# Mutating a nanobody against a DUF4268 protein

The target is a DUF4268 domain-containing protein from Coriobacteriales.

Target sequence: MTPVWRGFLASLSPSCSAAARGCEGGKRSFRDAQRTRLAYWTLYQEVAAKHPEFLEEFVPHKAATRLYSDLRLDSPAYHIALLINTQAGRTGIEFYVPSDKTIGHLAIANKELFEERLGLAAEPFDARKASGVRFYKDDHPIKDNEEAWPGYIEEQLAWALEMKKVLTEIGLTV

Starting nanobody (both chains are numbered sequentially): QVQLVESGGGLVQAGGSLRLSCAASGSSSSNGNRGWYRQAPGKQRELVAAISLVLITKYADSVKGRFTLSRDNAKNTVYLQMNSLKPEDTAVYYCNVRAPRDYWGQGTQVTVSS

Predicted complex (target, then binder):
Amino acid sequence: MTPVWRGFLASLSPSCSAAARGCEGGKRSFRDAQRTRLAYWTLYQEVAAKHPEFLEEFVPHKAATRLYSDLRLDSPAYHIALLINTQAGRTGIEFYVPSDKTIGHLAIANKELFEERLGLAAEPFDARKASGVRFYKDDHPIKDNEEAWPGYIEEQLAWALEMKKVLTEIGLTV
Amino acid sequence: QVQLVESGGGLVQAGGSLRLSCAASGSSSSNGNRGWYRQAPGKQRELVAAISLVLITKYADSVKGRFTLSRDNAKNTVYLQMNSLKPEDTAVYYCNVRAPRDYWGQGTQVTVSS
């Protein structure tokens, strides 16, 4: 049983095992993960370009090696991010509020509506400055599984559109 | 279950000002986006301005710089200040609450004469 909520953040940090003559292998594995993420986000741009309904609402971010791809909304006070975790084999989406706790807490207070509409369990977060809600889909192998990526991306496009609808319905975005 | 009471419409000369008000009452009416739409004869209803619970605003391009939407959450009321009015602003103005369903006022006539 894979820990869903905490593994994503732990997977952001490469580690070099104490058994590690594989410390150089650990470095190569980190670079392989970066290459995989870049390829995933590159395909995301290609898939998103075929979805005018998504492009009407969002501008896909340039491909990068990060675990996330941001989607701008109507204010810099918050944004949506698409998420991947190549080590845990999962995809996700979050509503992220960098500092305005009133906004973040309102989203958290409505987490059940997001769960119902996305079909995903909510992971609310309320850090020192940031707050919001995250959602993950497990059992989505990414490494060495490129044939599945278009389907994952289609899910993420649909989640983003639905999340934006919910945000409008609860009075957070216009 | 949500009731909207609009006021402030009327007849005004071009260049003049009006202030529309929309008080909302009923369960859940304070938790949604508020807005003003307008419909001129023979045209589709169009968004004029919207404001979120956290005071983020959106305006139709045709009214930017002339109209200001504000929200008084304590009174559960929104106000549309309309300045520099033009004849093309003539329409029935409807207030709206989305919470999460849309609720509409009955409309108030704004007529701008040249």
């Amino acid at each position: 049983m894979t820990p869903v909520w905490r593994g994503f953040l732990a997977s952001l940090s490469p580690s070099c095992s104490a058994a590690a003559r594989g410390c150089e292998g650990g470095k190569r594995s980190f670079r392989d993960a970066q290459r995989t993420r870049l390829a995933y986000w590159t395909l995301y741009q290609e898939v998103a370009a075929k979805h005018p309904e998504f492009l009407e609402e969002f501008v896909p971010h340039k491909a990068a090696t990060r675990l996330y791809s941001d989607l701008r909304l109507d204010s810099p006070a918050y944004h949506i991010a698409l998420l991947i975790n190549t080590q845990a084999g999962r995809t996700g989406i979050e509503f992220y509020v960098p500092s305005d706790k009133t906004i973040g807490h309102l989203a958290i207070a409505n987490k059940e509506l997001f769960e119902e509409r996305l079909g995903l369990a909510a992971e609310p977060f309320d850090a020192r400055k940031a707050s919001g809600v995250r959602f993950y889909k497990d059992d989505h192998p990414i490494k060495d599984n490129e044939e599945a990526w278009p389907g994952y991306i289609e899910e993420q496009l649909a989640w983003a559109l639905e999340m934006k609808k919910v945000l409008t319905e609860i009075g957070l975005t216009v | 279950q949500v009731q909207l009471v609009e006021s402030g419409g009327g007849l005004v000369q071009a260049g003049g000002s009006l202030r529309l008000s929309c008080a909302a009452s009923g369960s859940s009416s304070s938790n949604g986006n508020r807005g003003w739409y307008r419909q001129a004869p023979g045209k589709q209803r169009e968004l004029v301005a919207a404001i979120s619970l956290v005071l983020i605003t959106k305006y139709a391009d045709s009214v930017k710089g002339r109209f200001t939407l504000s929200r008084d959450n304590a009174k559960n009321t929104v106000y549309l200040q309309m300045n520099s009015l033009k004849p093309e602003d003539t329409a029935v103005y409807y207030c709206n609450v989305r919470a999460p369903r849309d609720y509409w006022g009955q409309g108030t006539q704004v007529t701008v004469s040249s």

Every structure and binding outcome here is computed rather than measured.

## Trial 1: G32Q, S52M and P100G

Q: The starting design, the first baseline, has no reliable placement on the target. Are G32Q (CDR1), S52M (CDR2) and P100G (CDR3) together a predicted improvement or regression?

A: A regression. The variant's placement is also uncertain, so contacts cannot explain the decline. The baseline stays.

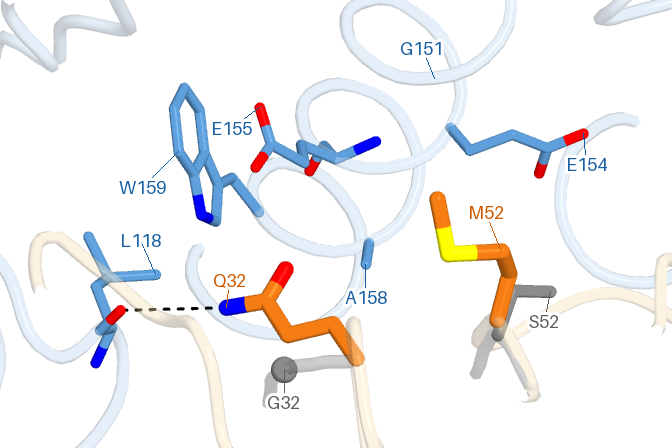
S52M and G32Q near target E154, E155 and W159, with the old binder laid onto the new pose (old side chains gray, new orange, target blue). Dashes in these pictures mark polar contacts in a single prediction; only those that persist from model to model count as bonds in the text.

## Trial 2: S30A

Q: Binder S30, in CDR1, has no dependable contacts. Is S30A expected to bind less well than the baseline?

A: No, comparable binding is expected. Removing the hydroxyl leaves the pose unresolved, and the mutation is not kept.

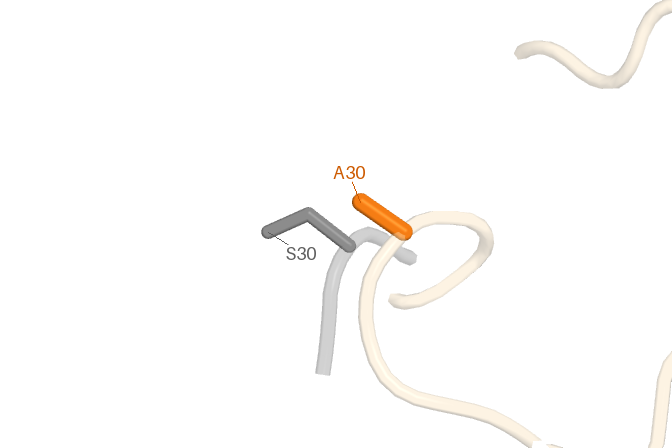
S30A, with no target residue close enough to draw.

## Trial 3: L53Q

Q: Binder L53, in CDR2, likewise has no established partner. Which way does predicted binding move with L53Q?

A: Upward, and a credible pose appears. Q53 rests against target L106 and hydrogen-bonds to the backbone of target I170, while its own backbone bonds with that of target G171. Its amide, which leucine lacks, probably anchors it where the target's last helix ends. L53Q enters the baseline.

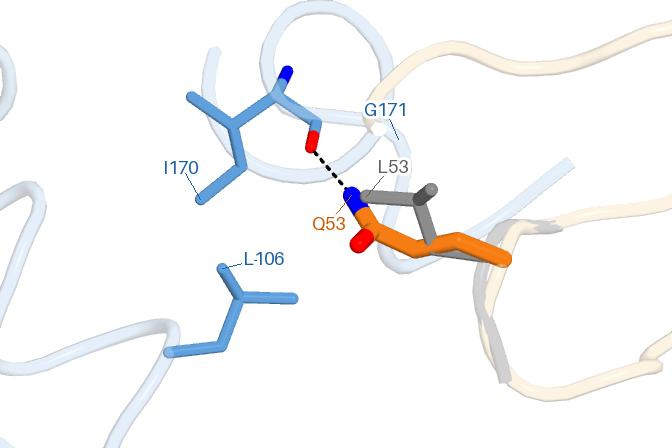
L53Q with target L106, I170 and G171.

## Trial 4: P100V

Q: Binder P100, in CDR3, lies against target E169. Does P100V make the modelled binder less effective?

A: Yes, less effective, and its placement becomes uncertain again. Valine is similar in size but lacks the ring that restrains the backbone, so CDR3 may lose a useful shape. Proline stays.

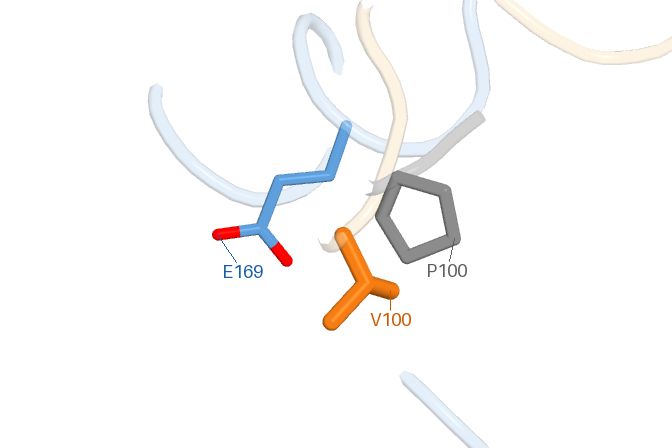
P100V with target E169.

## Trial 5: I56N, R98K and R101G

Q: Binder I56 (CDR2) sits against target D74 and S75. In CDR3, R98 grazes target E169 and R101 has no lasting contact. Is any binding benefit predicted from I56N, R98K and R101G?

A: Yes, a large one, and all three join the baseline. N56 hydrogen-bonds to target Y78, K98 lies against target T168 and E169, and G101 remains unengaged.

Binder G32 and N33 gain backbone-to-backbone hydrogen bonds with target E169 and T168, respectively. N33 also settles against T168, giving up its earlier bond to that backbone and its contact with target G171. Binder S52 loses a bond to the backbone of target L172. Asparagine plausibly suits the polar target loop better than isoleucine, but no mutation can be credited alone.

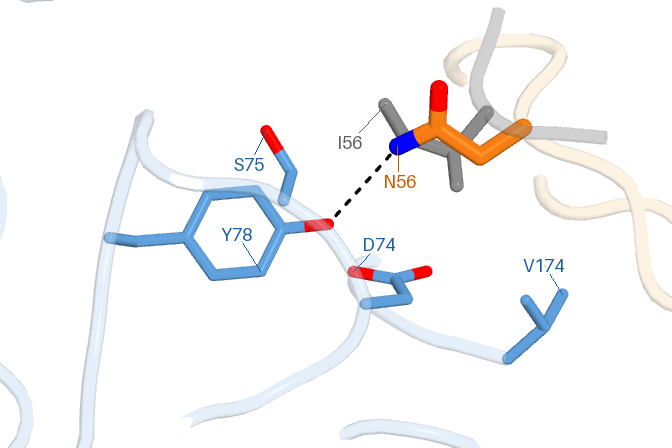
I56N with target D74, S75, Y78 and V174.

## Trial 6: Q53L

Q: Binder Q53 bonds to the backbones of target I170 and G171 and rests against G171. Does Q53L weaken or strengthen the predicted grip?

A: It weakens it. Leucine retains the G171 contacts but cannot bond to I170. Binder N31 gains a backbone bond with G171, while G32 and K98 lose their contacts with target E169. As in trial 3, the amide seems to position the binder, and it stays.

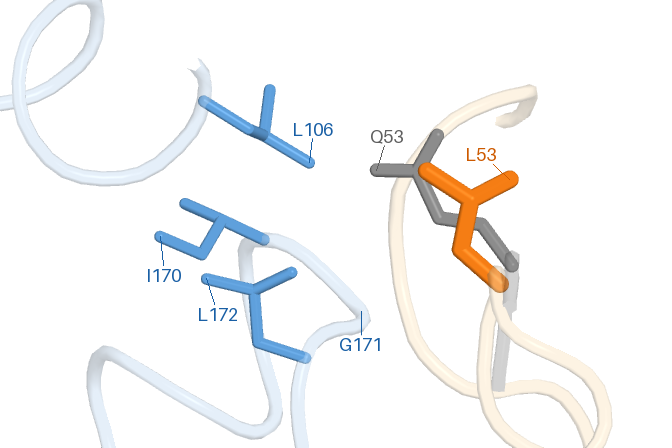
Q53L with target L106, I170, G171 and L172.

## Trial 7: P100V

Q: Binder P100 now nestles against target L113 as well as E169. On this baseline, is P100V a predicted improvement or regression?

A: A large regression, leaving no trustworthy pose. The contacts gained in trial 5 apparently cannot compensate for losing the ring, so proline remains.

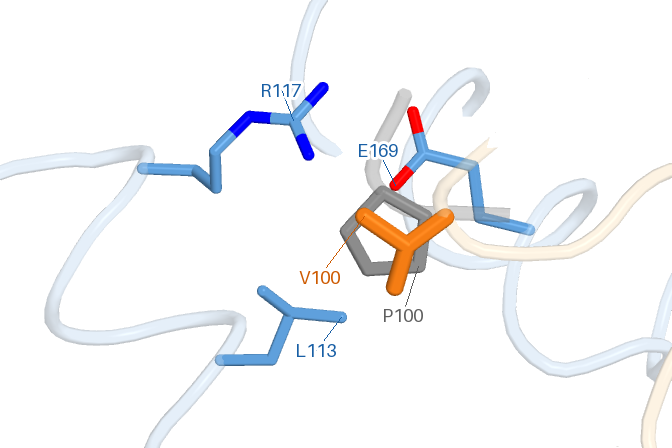
P100V with target L113, R117 and E169.

## Trial 8: N31Y, N33S and V54G

Q: In CDR1, binder N31 brushes target E169, I170 and G171, while N33 lies against target T168 and bonds to the backbones of T168 and T173. Binder V54 (CDR2) skims target I103, G171 and L172. Is weaker binding predicted with N31Y, N33S and V54G?

A: Yes, much weaker binding is predicted, with no reliable placement. Serine may be too short to replace N33, and glycine removes a hydrophobic side chain, but the effects cannot be separated. None is kept.

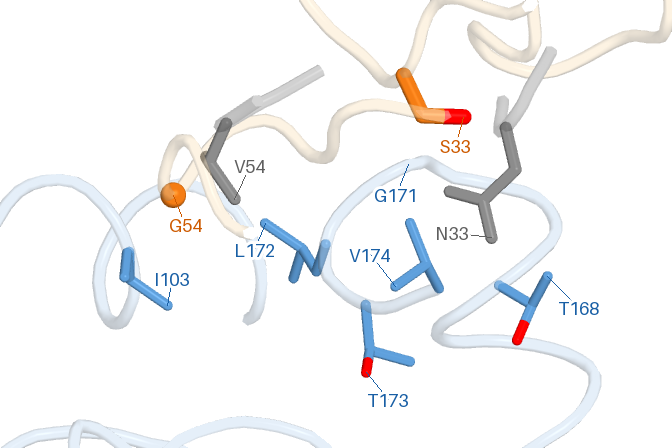
N33S and V54G with target I103, T168, G171 and T173.

## Trial 9: G32Q

Q: The backbone of binder G32 bonds with that of target E169. Where does G32Q take computed binding?

A: Sharply downward. Q32 makes no persistent contact. Binder N33 and K98 lose their hold on target T168, and N33 now leans on target G171. Glycine probably allows a close approach or backbone bend that glutamine cannot, and it stays.

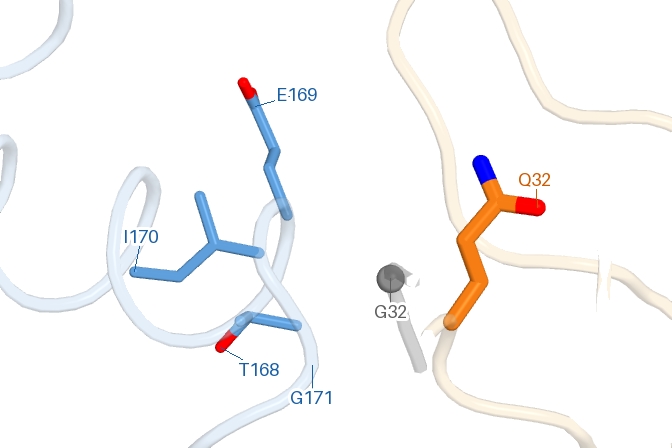
G32Q with target T168, E169, I170 and G171.

## Trial 10: N31D, N56G and P100F

Q: Binder N31 lightly touches target E169 through G171, N56 bonds to target Y78, and P100 meets target L113 and E169. Do N31D, N56G and P100F make the modelled binder less effective?

A: Yes, far less, and the pose becomes unreliable. Aspartate near the acidic E169, a missing amide at 56 and the loss of proline could each contribute. All are discarded.

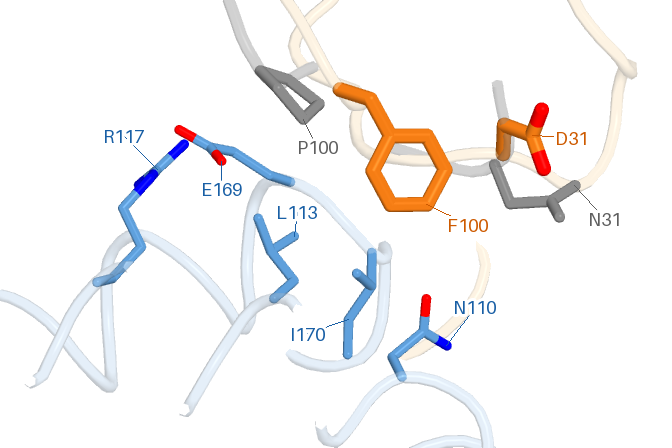
P100F and N31D with target L113, R117, E169 and I170, the variant laid onto the earlier design's pose.

## Trial 11: N31W

Q: Binder N31 makes only glancing contact with target E169 through G171. Does N31W bring any predicted benefit?

A: None; it is a major liability, with no convincing pose. Tryptophan may disturb the CDR1 shape that presents G32 and N33 to the target. Asparagine stays.

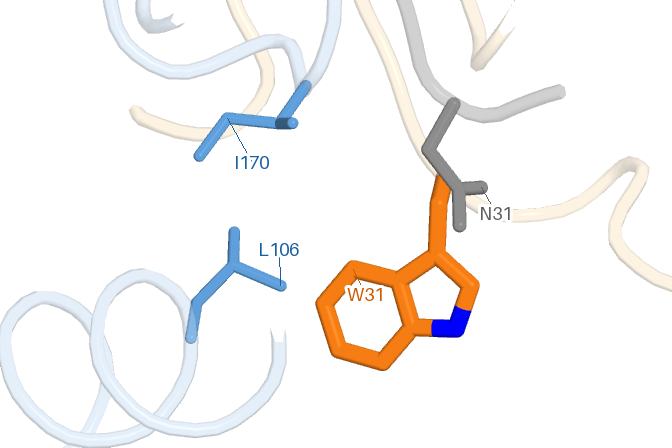
N31W with target L106 and I170.

## Trial 12: I51V, K98R and P100A

Q: Binder I51 (CDR2) grazes target V174, K98 lies along target T168 and E169, and P100 meets target L113 and E169. Do I51V, K98R and P100A weaken or strengthen the predicted grip?

A: They weaken it greatly, and no dependable placement remains. Given the P100V results, losing proline is a plausible cause, though the other mutations may contribute. The baseline stands.

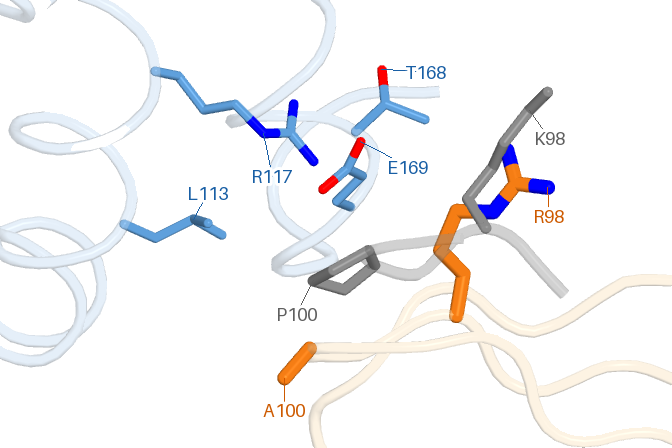
K98R and P100A with target L113, R117, T168 and E169.

## Trial 13: N31Y

Q: Binder N31 still just reaches target E169 through G171. Is N31Y alone a predicted improvement or regression?

A: A large regression. Y31 forms a backbone bond with target G171, but binder G32 and K98 lose their contacts with target E169. The loop appears to shift, and the new bond does not make up for it. The mutation is dropped.

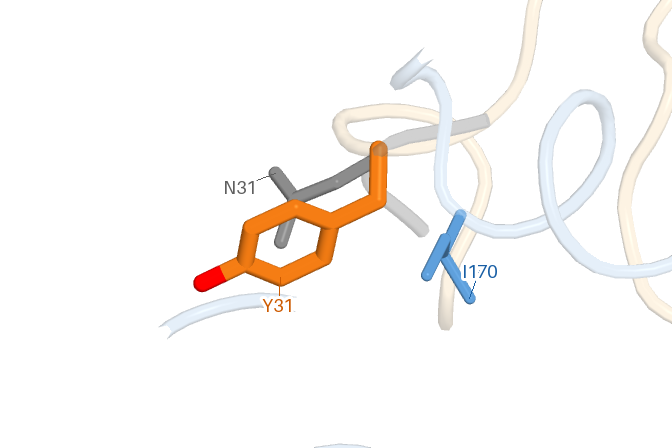
N31Y with target I170.

## Trial 14: N31G

Q: N31G removes the binder side chain that skims target E169 through G171. Is the variant expected to bind less well than the baseline?

A: Yes, weaker binding is expected, though the drop is smaller than with the aromatics. G31 still brushes target I170 and G171, but binder G32 loses its bond with E169. Bulk therefore cannot be the whole explanation: asparagine probably supports the loop's shape, and it is retained.

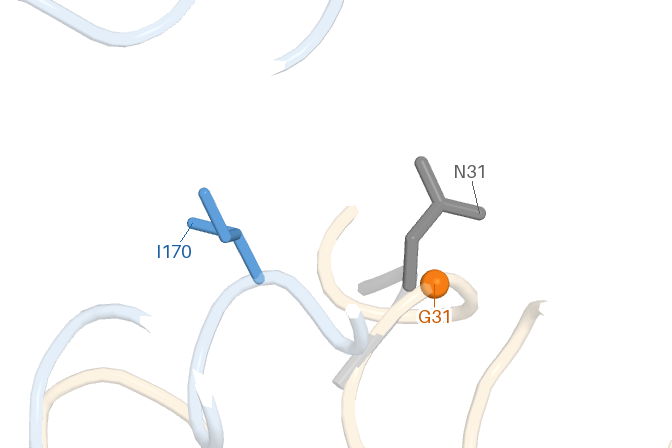
N31G with target I170.

## Trial 15: A50S

Q: Binder A50, in CDR2, makes faint contact with target V174. Which direction does predicted binding take with A50S?

A: Upward, and A50S joins the baseline. Serine adds a hydroxyl but touches V174 just as lightly, so the contacts do not explain the gain.

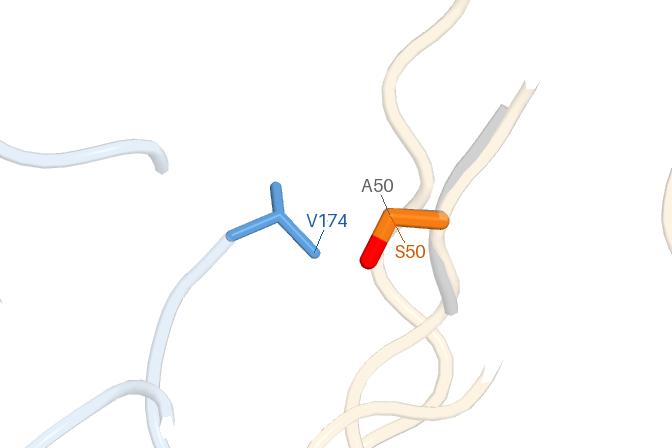
A50S with target V174.

## Trial 16: P100V

Q: Binder P100 remains against target L113 and E169. With S50 present, does P100V make the modelled binder less effective?

A: Yes, far less, and the placement is again uncertain. The same direction on three baselines suggests that proline's shape or rigidity matters. It stays.

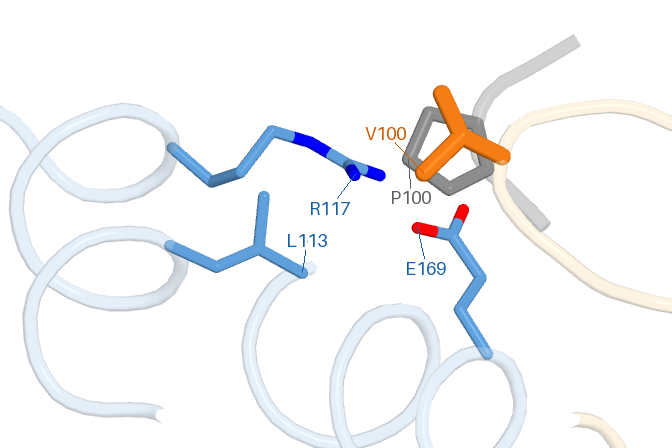
P100V with target L113, R117 and E169.

## Trial 17: S52F

Q: Binder S52, in CDR2, lightly touches target G171, T173 and V174. Is any binding benefit predicted from S52F?

A: None; it does substantial harm and leaves no credible pose. A phenyl ring probably cannot fit so close to the target's tail. Serine stays.

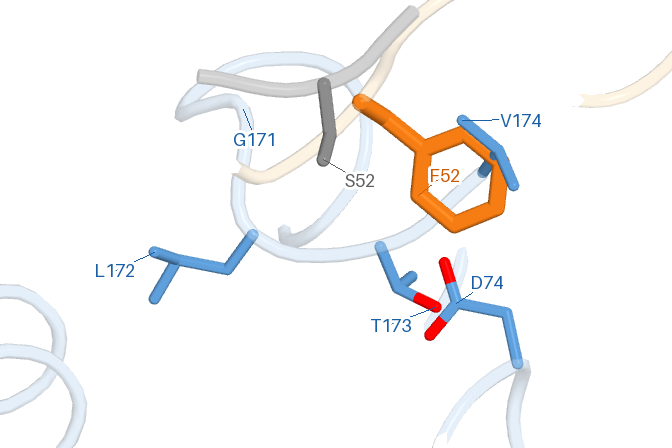
S52F with target D74 and G171 through V174, the variant laid onto the earlier design's pose.

## The final design

The best design comes from trial 15 and carries A50S, L53Q, I56N, R98K and R101G. It has a confidently modelled interface and far better predicted binding than the start.

Final sequence: QVQLVESGGGLVQAGGSLRLSCAASGSSSSNGNRGWYRQAPGKQRELVASISQVLNTKYADSVKGRFTLSRDNAKNTVYLQMNSLKPEDTAVYYCNVKAPGDYWGQGTQVTVSS

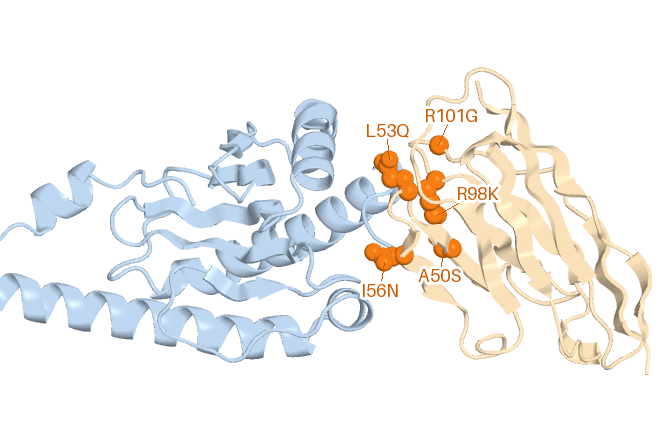
The final complex, with the target pale blue, the binder pale orange and side chains that differ from the start as orange spheres.

## What this target wants

The predictions favor a binder that hydrogen-bonds to the target's backbone where its last helix runs into its tail. Glycine at binder 32 pairs with E169, asparagine at 33 with T168 and T173, and glutamine at 53 with I170 and G171. In CDR3, they favor proline at 100, against target L113 and E169. Single mutations support the choices at 32, 53 and 100, as well as asparagine at 31 and serine at 50 and 52, despite the light contacts of these last three.

Around this core, binder V54 meets target I103, N56 bonds to target Y78, and K58 and K98 rest against target V174 and T168, respectively. These side chains, like N33, are never changed in isolation, so their individual importance is less certain.

The predictions argue against aromatics at binder 31 or 52, glycine at 31, glutamine at 32, leucine at 53 and replacing proline 100. A residue that hardly touches the target is not necessarily free to change.